Substitutions in a minibinder against a DUF4157 domain-containing protein

The target is a DUF4157 domain-containing protein from Verrucomicrobiota.

Target sequence: MSLEALLPILLPKAIAWGEEKAKDVIARGRELLPAELLIARRVGVQYPERIRLLLTKQIPFPEDPQLAEVARRLGLFFTEMNGLTLGYAIIVRQGCLSSRLLSHECRHVYQYEQAGGIANFLKEYLQSVVQFGYYNSPFEQDARAHEIEWIGP

Starting binder sequence: MSREKLREYARYIRNAIEMIDLNLDVLDDPSQGLSEGDLRALLRAVRYYAAKVREYARGFEEELARS

Every structure and effect on binding described here is a computed estimate, not a measurement.

The binder with R11K+E18D is predicted to be a much stronger hit than the starting design. Both positions lie in its first helix. E18 hydrogen bonds to target S99 and the W150 backbone, but sits near the like-charged target E149. The shorter D18 keeps the S99 bonds, rests against target S98 and leaves W150 and E149 behind, plausibly easing repulsion. K11 comes near target R93, another positive charge, so its benefit is less obvious. The pair becomes the current lead.

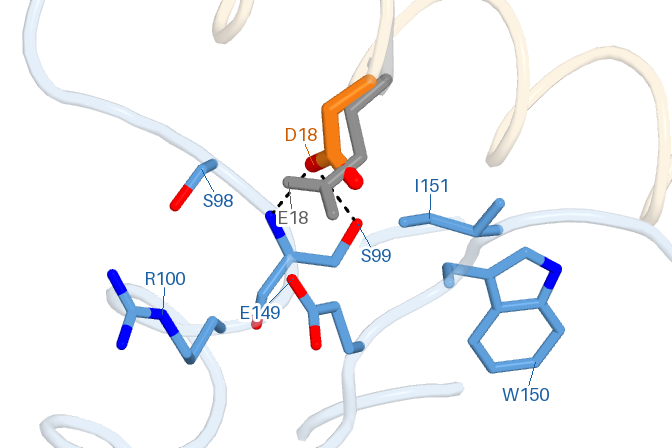
E18D near target S98, S99, E149 and W150, with the old side chain in gray, the new one in orange and target residues in blue. Each close-up shows one of several predicted models, with close polar atoms joined by dashes; the description keeps to bonds found in a majority of the models.

The E8Y+N15D+L22K variant, set against the current lead, is predicted to be a far weaker binder, and cannot be placed reliably on the target. In the lead, binder E8 only grazes target R93, N15 hydrogen bonds to the target G95 backbone, and L22 nestles against target A35, I39 and W150. Aspartate lacks asparagine's donor group, and lysine brings charge to a hydrophobic patch. Either could account for the loss.

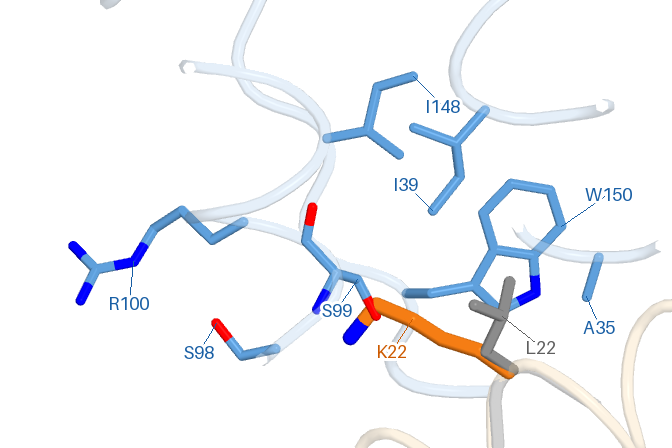
L22K overlaid on the earlier design's pose, near target A35, I39 and W150.

With D18H+M19F+A41K, the binder is expected to bind much less tightly, and its position on the target becomes uncertain. Histidine removes the carboxylate that engages target S99, while a rigid phenyl ring replaces the flexible methionine lying against target L97 and S98. On the binder's second helix, a long lysine replaces the alanine beside target P34. All three add bulk at existing contacts, so crowding is a reasonable guess.

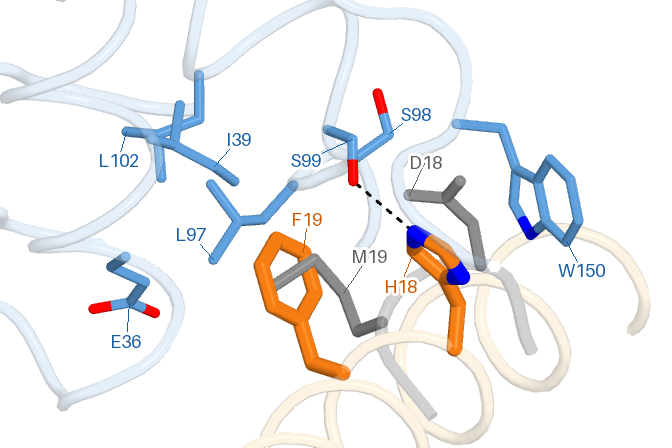
M19F and D18H near target L97, S98, S99 and W150.

With L22Y+A41N, predicted affinity drops sharply, and no dependable bound arrangement emerges. Tyrosine is larger and more polar than the leucine that fits against target A35, I39 and W150, and asparagine puts an amide where alanine meets target P34. Both contacts may prefer compact nonpolar groups, although the two effects cannot be separated.

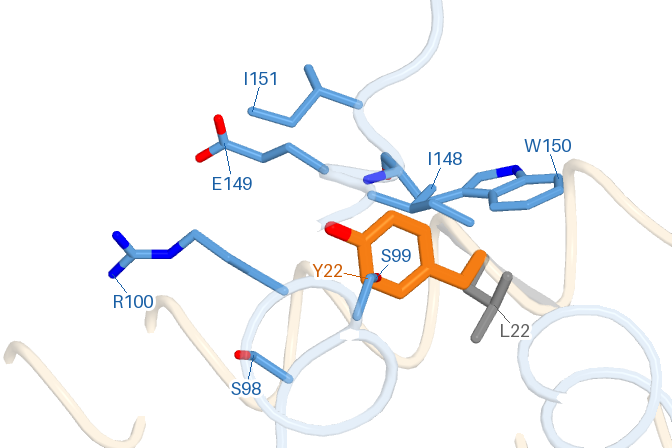
L22Y overlaid on the earlier design's pose, near target S99, I148 and W150.

The binder with V26M+Y56E is predicted to be a much weaker hit than the current lead. Binder V26, in the first helix, touches target A35, and methionine extends this to P34 and L38. Binder Y56, in the second helix, just brushes target G95, whereas glutamate makes no lasting contact. Binder M19 gains target E36, while A41 loses P34. The wider reach of M26 may shift the helices, or the tyrosine may matter to the binder's own fold.

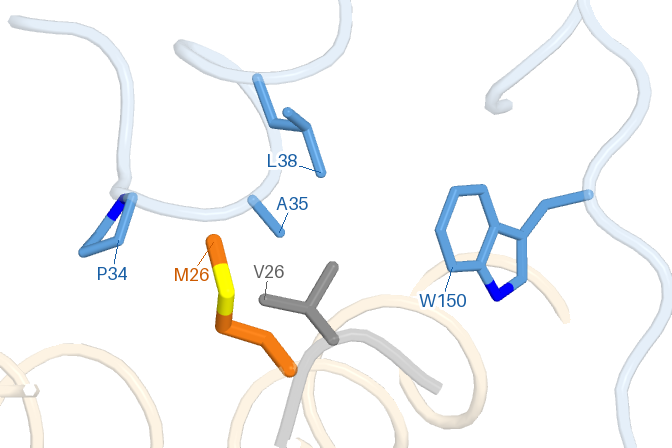
V26M near target P34, A35 and L38.

The D18E+D38Y variant is computed to be a weaker binder than the current lead. Restoring glutamate at position 18 keeps the bond to the target S99 backbone and adds contact with W150, but loses the other S99 bond. On the second helix, Y38 sits more fully against target P34 than aspartate does. Several peripheral contacts appear, yet binder M19 loses target L97 and L22 loses A35. This fits a preference for the shorter acid at 18, though Y38 may contribute.

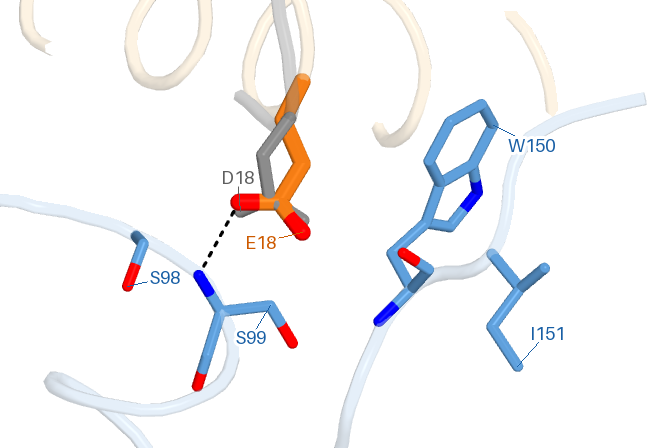
D18E near target S98, S99 and W150.

With V26I+Y56F, the binder is modelled as binding far less tightly. Both substitutions are conservative and add contact: I26 reaches target L38 as well as A35, and F56 settles against target G95. However, binder D18 loses both hydrogen bonds to target S99. Extra packing toward the ends of the interface may be pulling its polar center out of register.

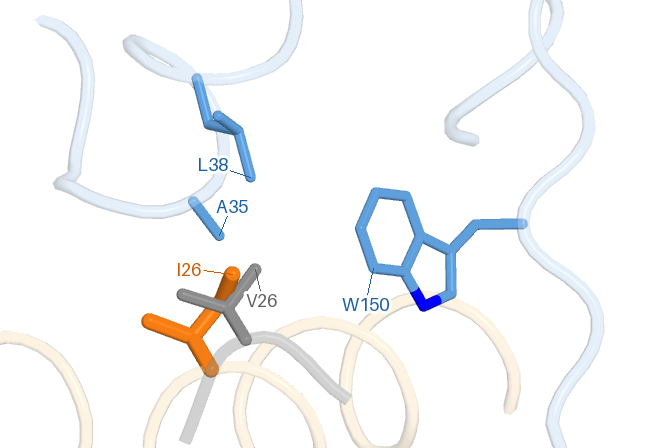
V26I near target A35, L38 and W150.

With N15H+D38S+L42R, affinity for the target will probably fall steeply, and the model finds no convincing way to dock the binder. Histidine puts a ring where N15 bonds to the target G95 backbone and lies along C96 and S98. Arginine introduces a long, charged side chain where L42, on the second helix, covers the nonpolar target P34 and A35. Both seem likelier causes than D38S, which alters only a faint contact with P34.

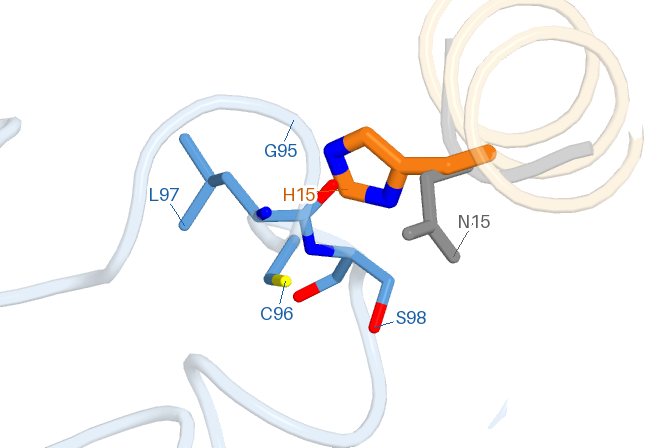
N15H overlaid on the earlier design's pose, near target G95, C96, L97 and S98.

The binder with N15R+D18E+M19E is predicted to be a far weaker hit, with no trustworthy placement. These positions form the stretch of the first helix that faces target G95 through S99. Arginine and glutamate lengthen the two short hydrogen-bonding side chains, and E19 puts a charge against the hydrophobic target L97. Since earlier designs dock with E18, the substitutions at 15 and 19 are more suspect.

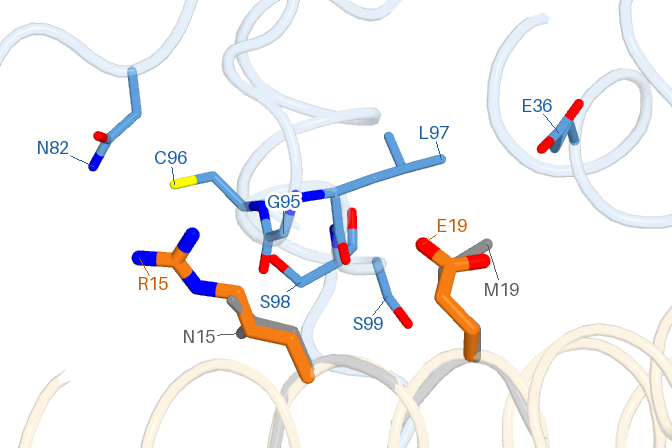
N15R and M19E overlaid on the earlier design's pose, near target E36 and G95 through S99.

The N15H+D18T variant, set against the current lead, is also expected to be a much weaker binder, and its binding mode is unresolved. It replaces both residues that hydrogen bond to target G95 and S99. Histidine and threonine can form such bonds, but their shapes differ from those of asparagine and aspartate. Polarity alone seems insufficient along this stretch of the target.

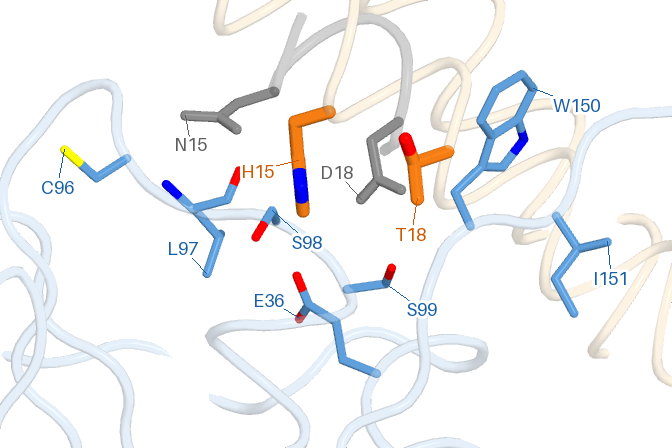
N15H and D18T near target C96, L97, S98 and S99.

With K11R+N15Q, the binder is predicted to bind much less tightly, again without a credible bound structure. R11 restores the starting residue at the position near target R93, and the starting design does dock. Suspicion therefore falls on Q15, which keeps the amide but adds a methylene. The bond to the target G95 backbone may require the shorter reach of asparagine.

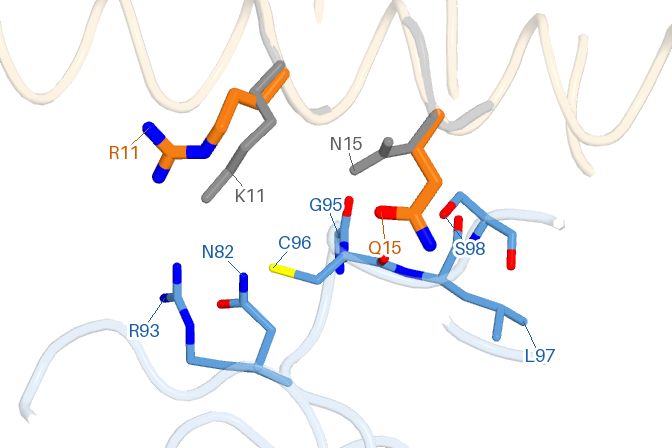
N15Q and K11R overlaid on the earlier design's pose, near target R93, G95 and S98.

With Y12F+I17V, affinity for the target is expected to increase. Both substitutions trim the first helix. F12 lies against target G95 just as tyrosine does, so the hydroxyl seems dispensable, and neither isoleucine nor valine at 17 makes a persistent target contact. Binder E8 now forms a salt bridge with target R93, perhaps through a small adjustment of the helix. That could explain the gain, though neither substitution can be credited alone. This variant becomes the current lead.

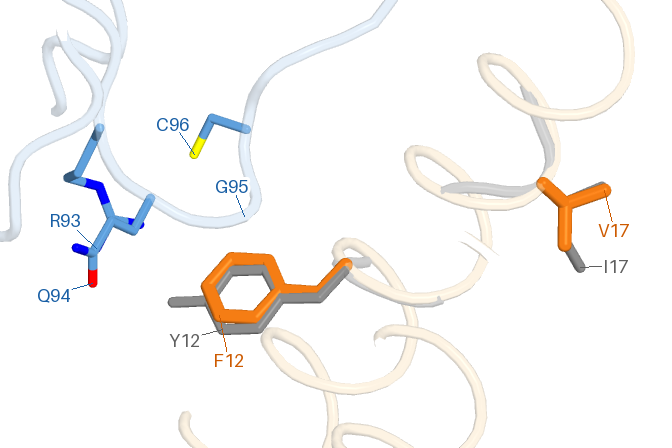
Y12F and I17V, with target R93, Q94, G95 and C96.

The binder with V26A+D38E+L42Y is predicted to be a much weaker hit than the current lead. A26 no longer reaches target A35, and E38 leaves target P34, while the bulkier Y42 retains both contacts. Binder A45 and Y48 pick up target L33 and D21 meets W150, but N15 loses C96 and D18 loses both bonds to S99. The binder seems to shift, trading central hydrogen bonds for peripheral packing.

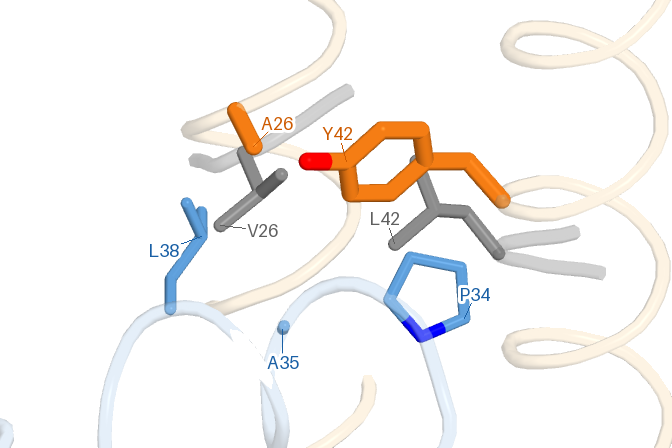
L42Y and V26A near target P34, A35 and L38.

The D21E+K52Q variant is computed to be roughly equivalent to the current lead. In the first helix, D21 only skims target W150, whereas the longer glutamate rests against I151. Binder D18 also gains contact with I151 and a hydrogen bond to its backbone, while N15 loses target C96. Position 52, in the second helix, makes no sustained target contact with either side chain. The added contacts bring no clear advantage, and the lead is unchanged.

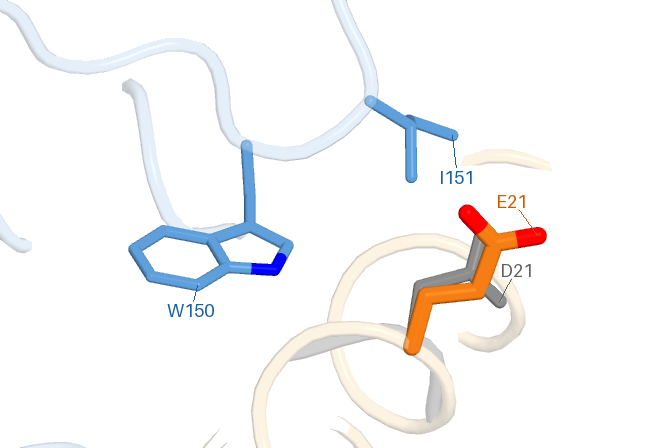
D21E near target W150 and I151.

With D21E+L42T+K52Q, the binder is predicted to bind more tightly than the current lead. E21 again meets target I151, and Q52 stays clear of the target. Only L42T distinguishes this variant from the previous one, so threonine appears responsible, at least in this background. It gives up leucine's contact with target A35 and only grazes P34. Binder A41 also leaves P34, while L34, in the binder's loop, now touches it. A smaller residue at 42 may let the binder seat better. All three substitutions pass into the current lead.

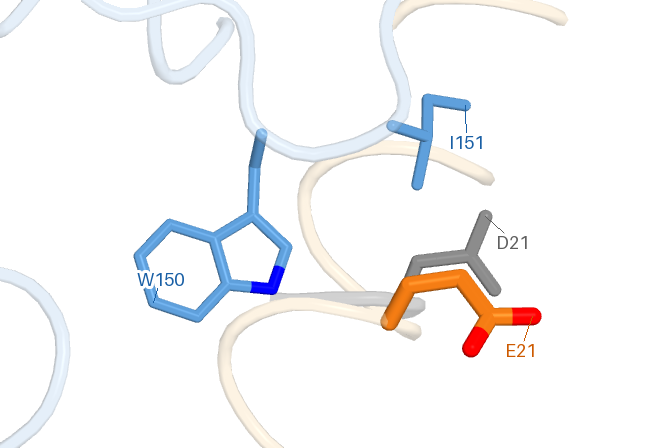
D21E beside target W150 and I151.

With N15M+E21Q, predicted affinity decreases greatly. Methionine lies against target C96 and S98, but its side chain cannot reproduce the hydrogen bond to G95. Q21 moves from target I151 to W150, G152 and P153. Binder Y56 now bonds to the G95 backbone and M19 touches S99, but F12 loses G95 and the salt bridge from E8 to target R93 disappears. Losing the asparagine anchor may let this end of the first helix drift.

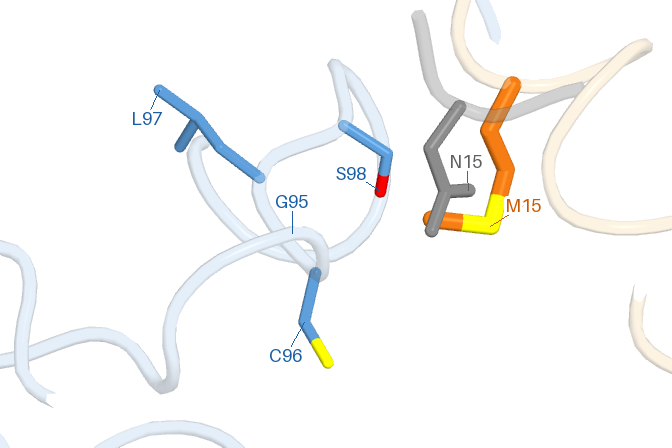
N15M near target G95, C96, L97 and S98.

The binder with D18R+Q52M is predicted to be a far weaker hit than the current lead, and cannot be positioned with any certainty. D18 hydrogen bonds to target S99 and to the backbones of S99 and I151. Arginine is much longer, reverses the charge and cannot accept hydrogen bonds as a carboxylate does. Because Q52 has no regular target contact, D18R is the likelier cause.

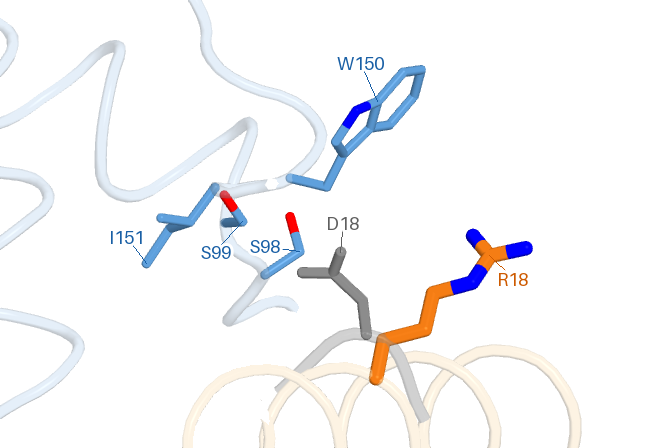
D18R near target S98, S99, W150 and I151.

The best design overall carries R11K+Y12F+I17V+E18D+D21E+L42T+K52Q. It is predicted to bind much more strongly than the starting design, and its interface is modelled with confidence.

Final binder sequence: MSREKLREYAKFIRNAVDMIELNLDVLDDPSQGLSEGDLRATLRAVRYYAAQVREYARGFEEELARS

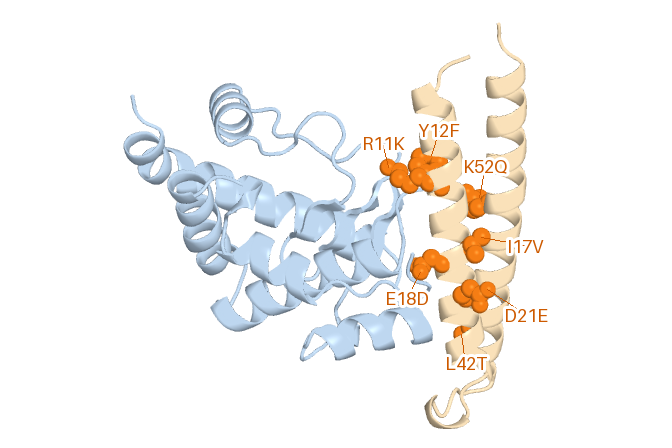
The final complex, with the target in pale blue, the binder in pale orange and the side chains that differ from the start as orange spheres.

The predictions favor a binder whose first helix carries the interface through two short polar side chains: N15, bonding to the target G95 backbone, and D18, bonding to target S99 and the I151 backbone. Every variant replacing either fares worse, though always alongside other substitutions. Around them, the preferred contacts are nonpolar: F12 against target G95, M19 against L97 and S98, L22 against A35, I39 and W150, and a medium-sized V26 against P34 and A35. Acidic binder residues complete the site, with E8 pairing with target R93, D25 bonding to W150 and E21 resting on I151.

On the second helix, the predictions favor a light touch near target P34, with a small threonine at 42. They argue against lengthening binder positions 15 and 18, putting charge at 19 or 22, or adding bulk at 22, 26 or 42. Extra packing at the edges appears to be a poor trade whenever the hydrogen bonds to target G95 and S99 are lost.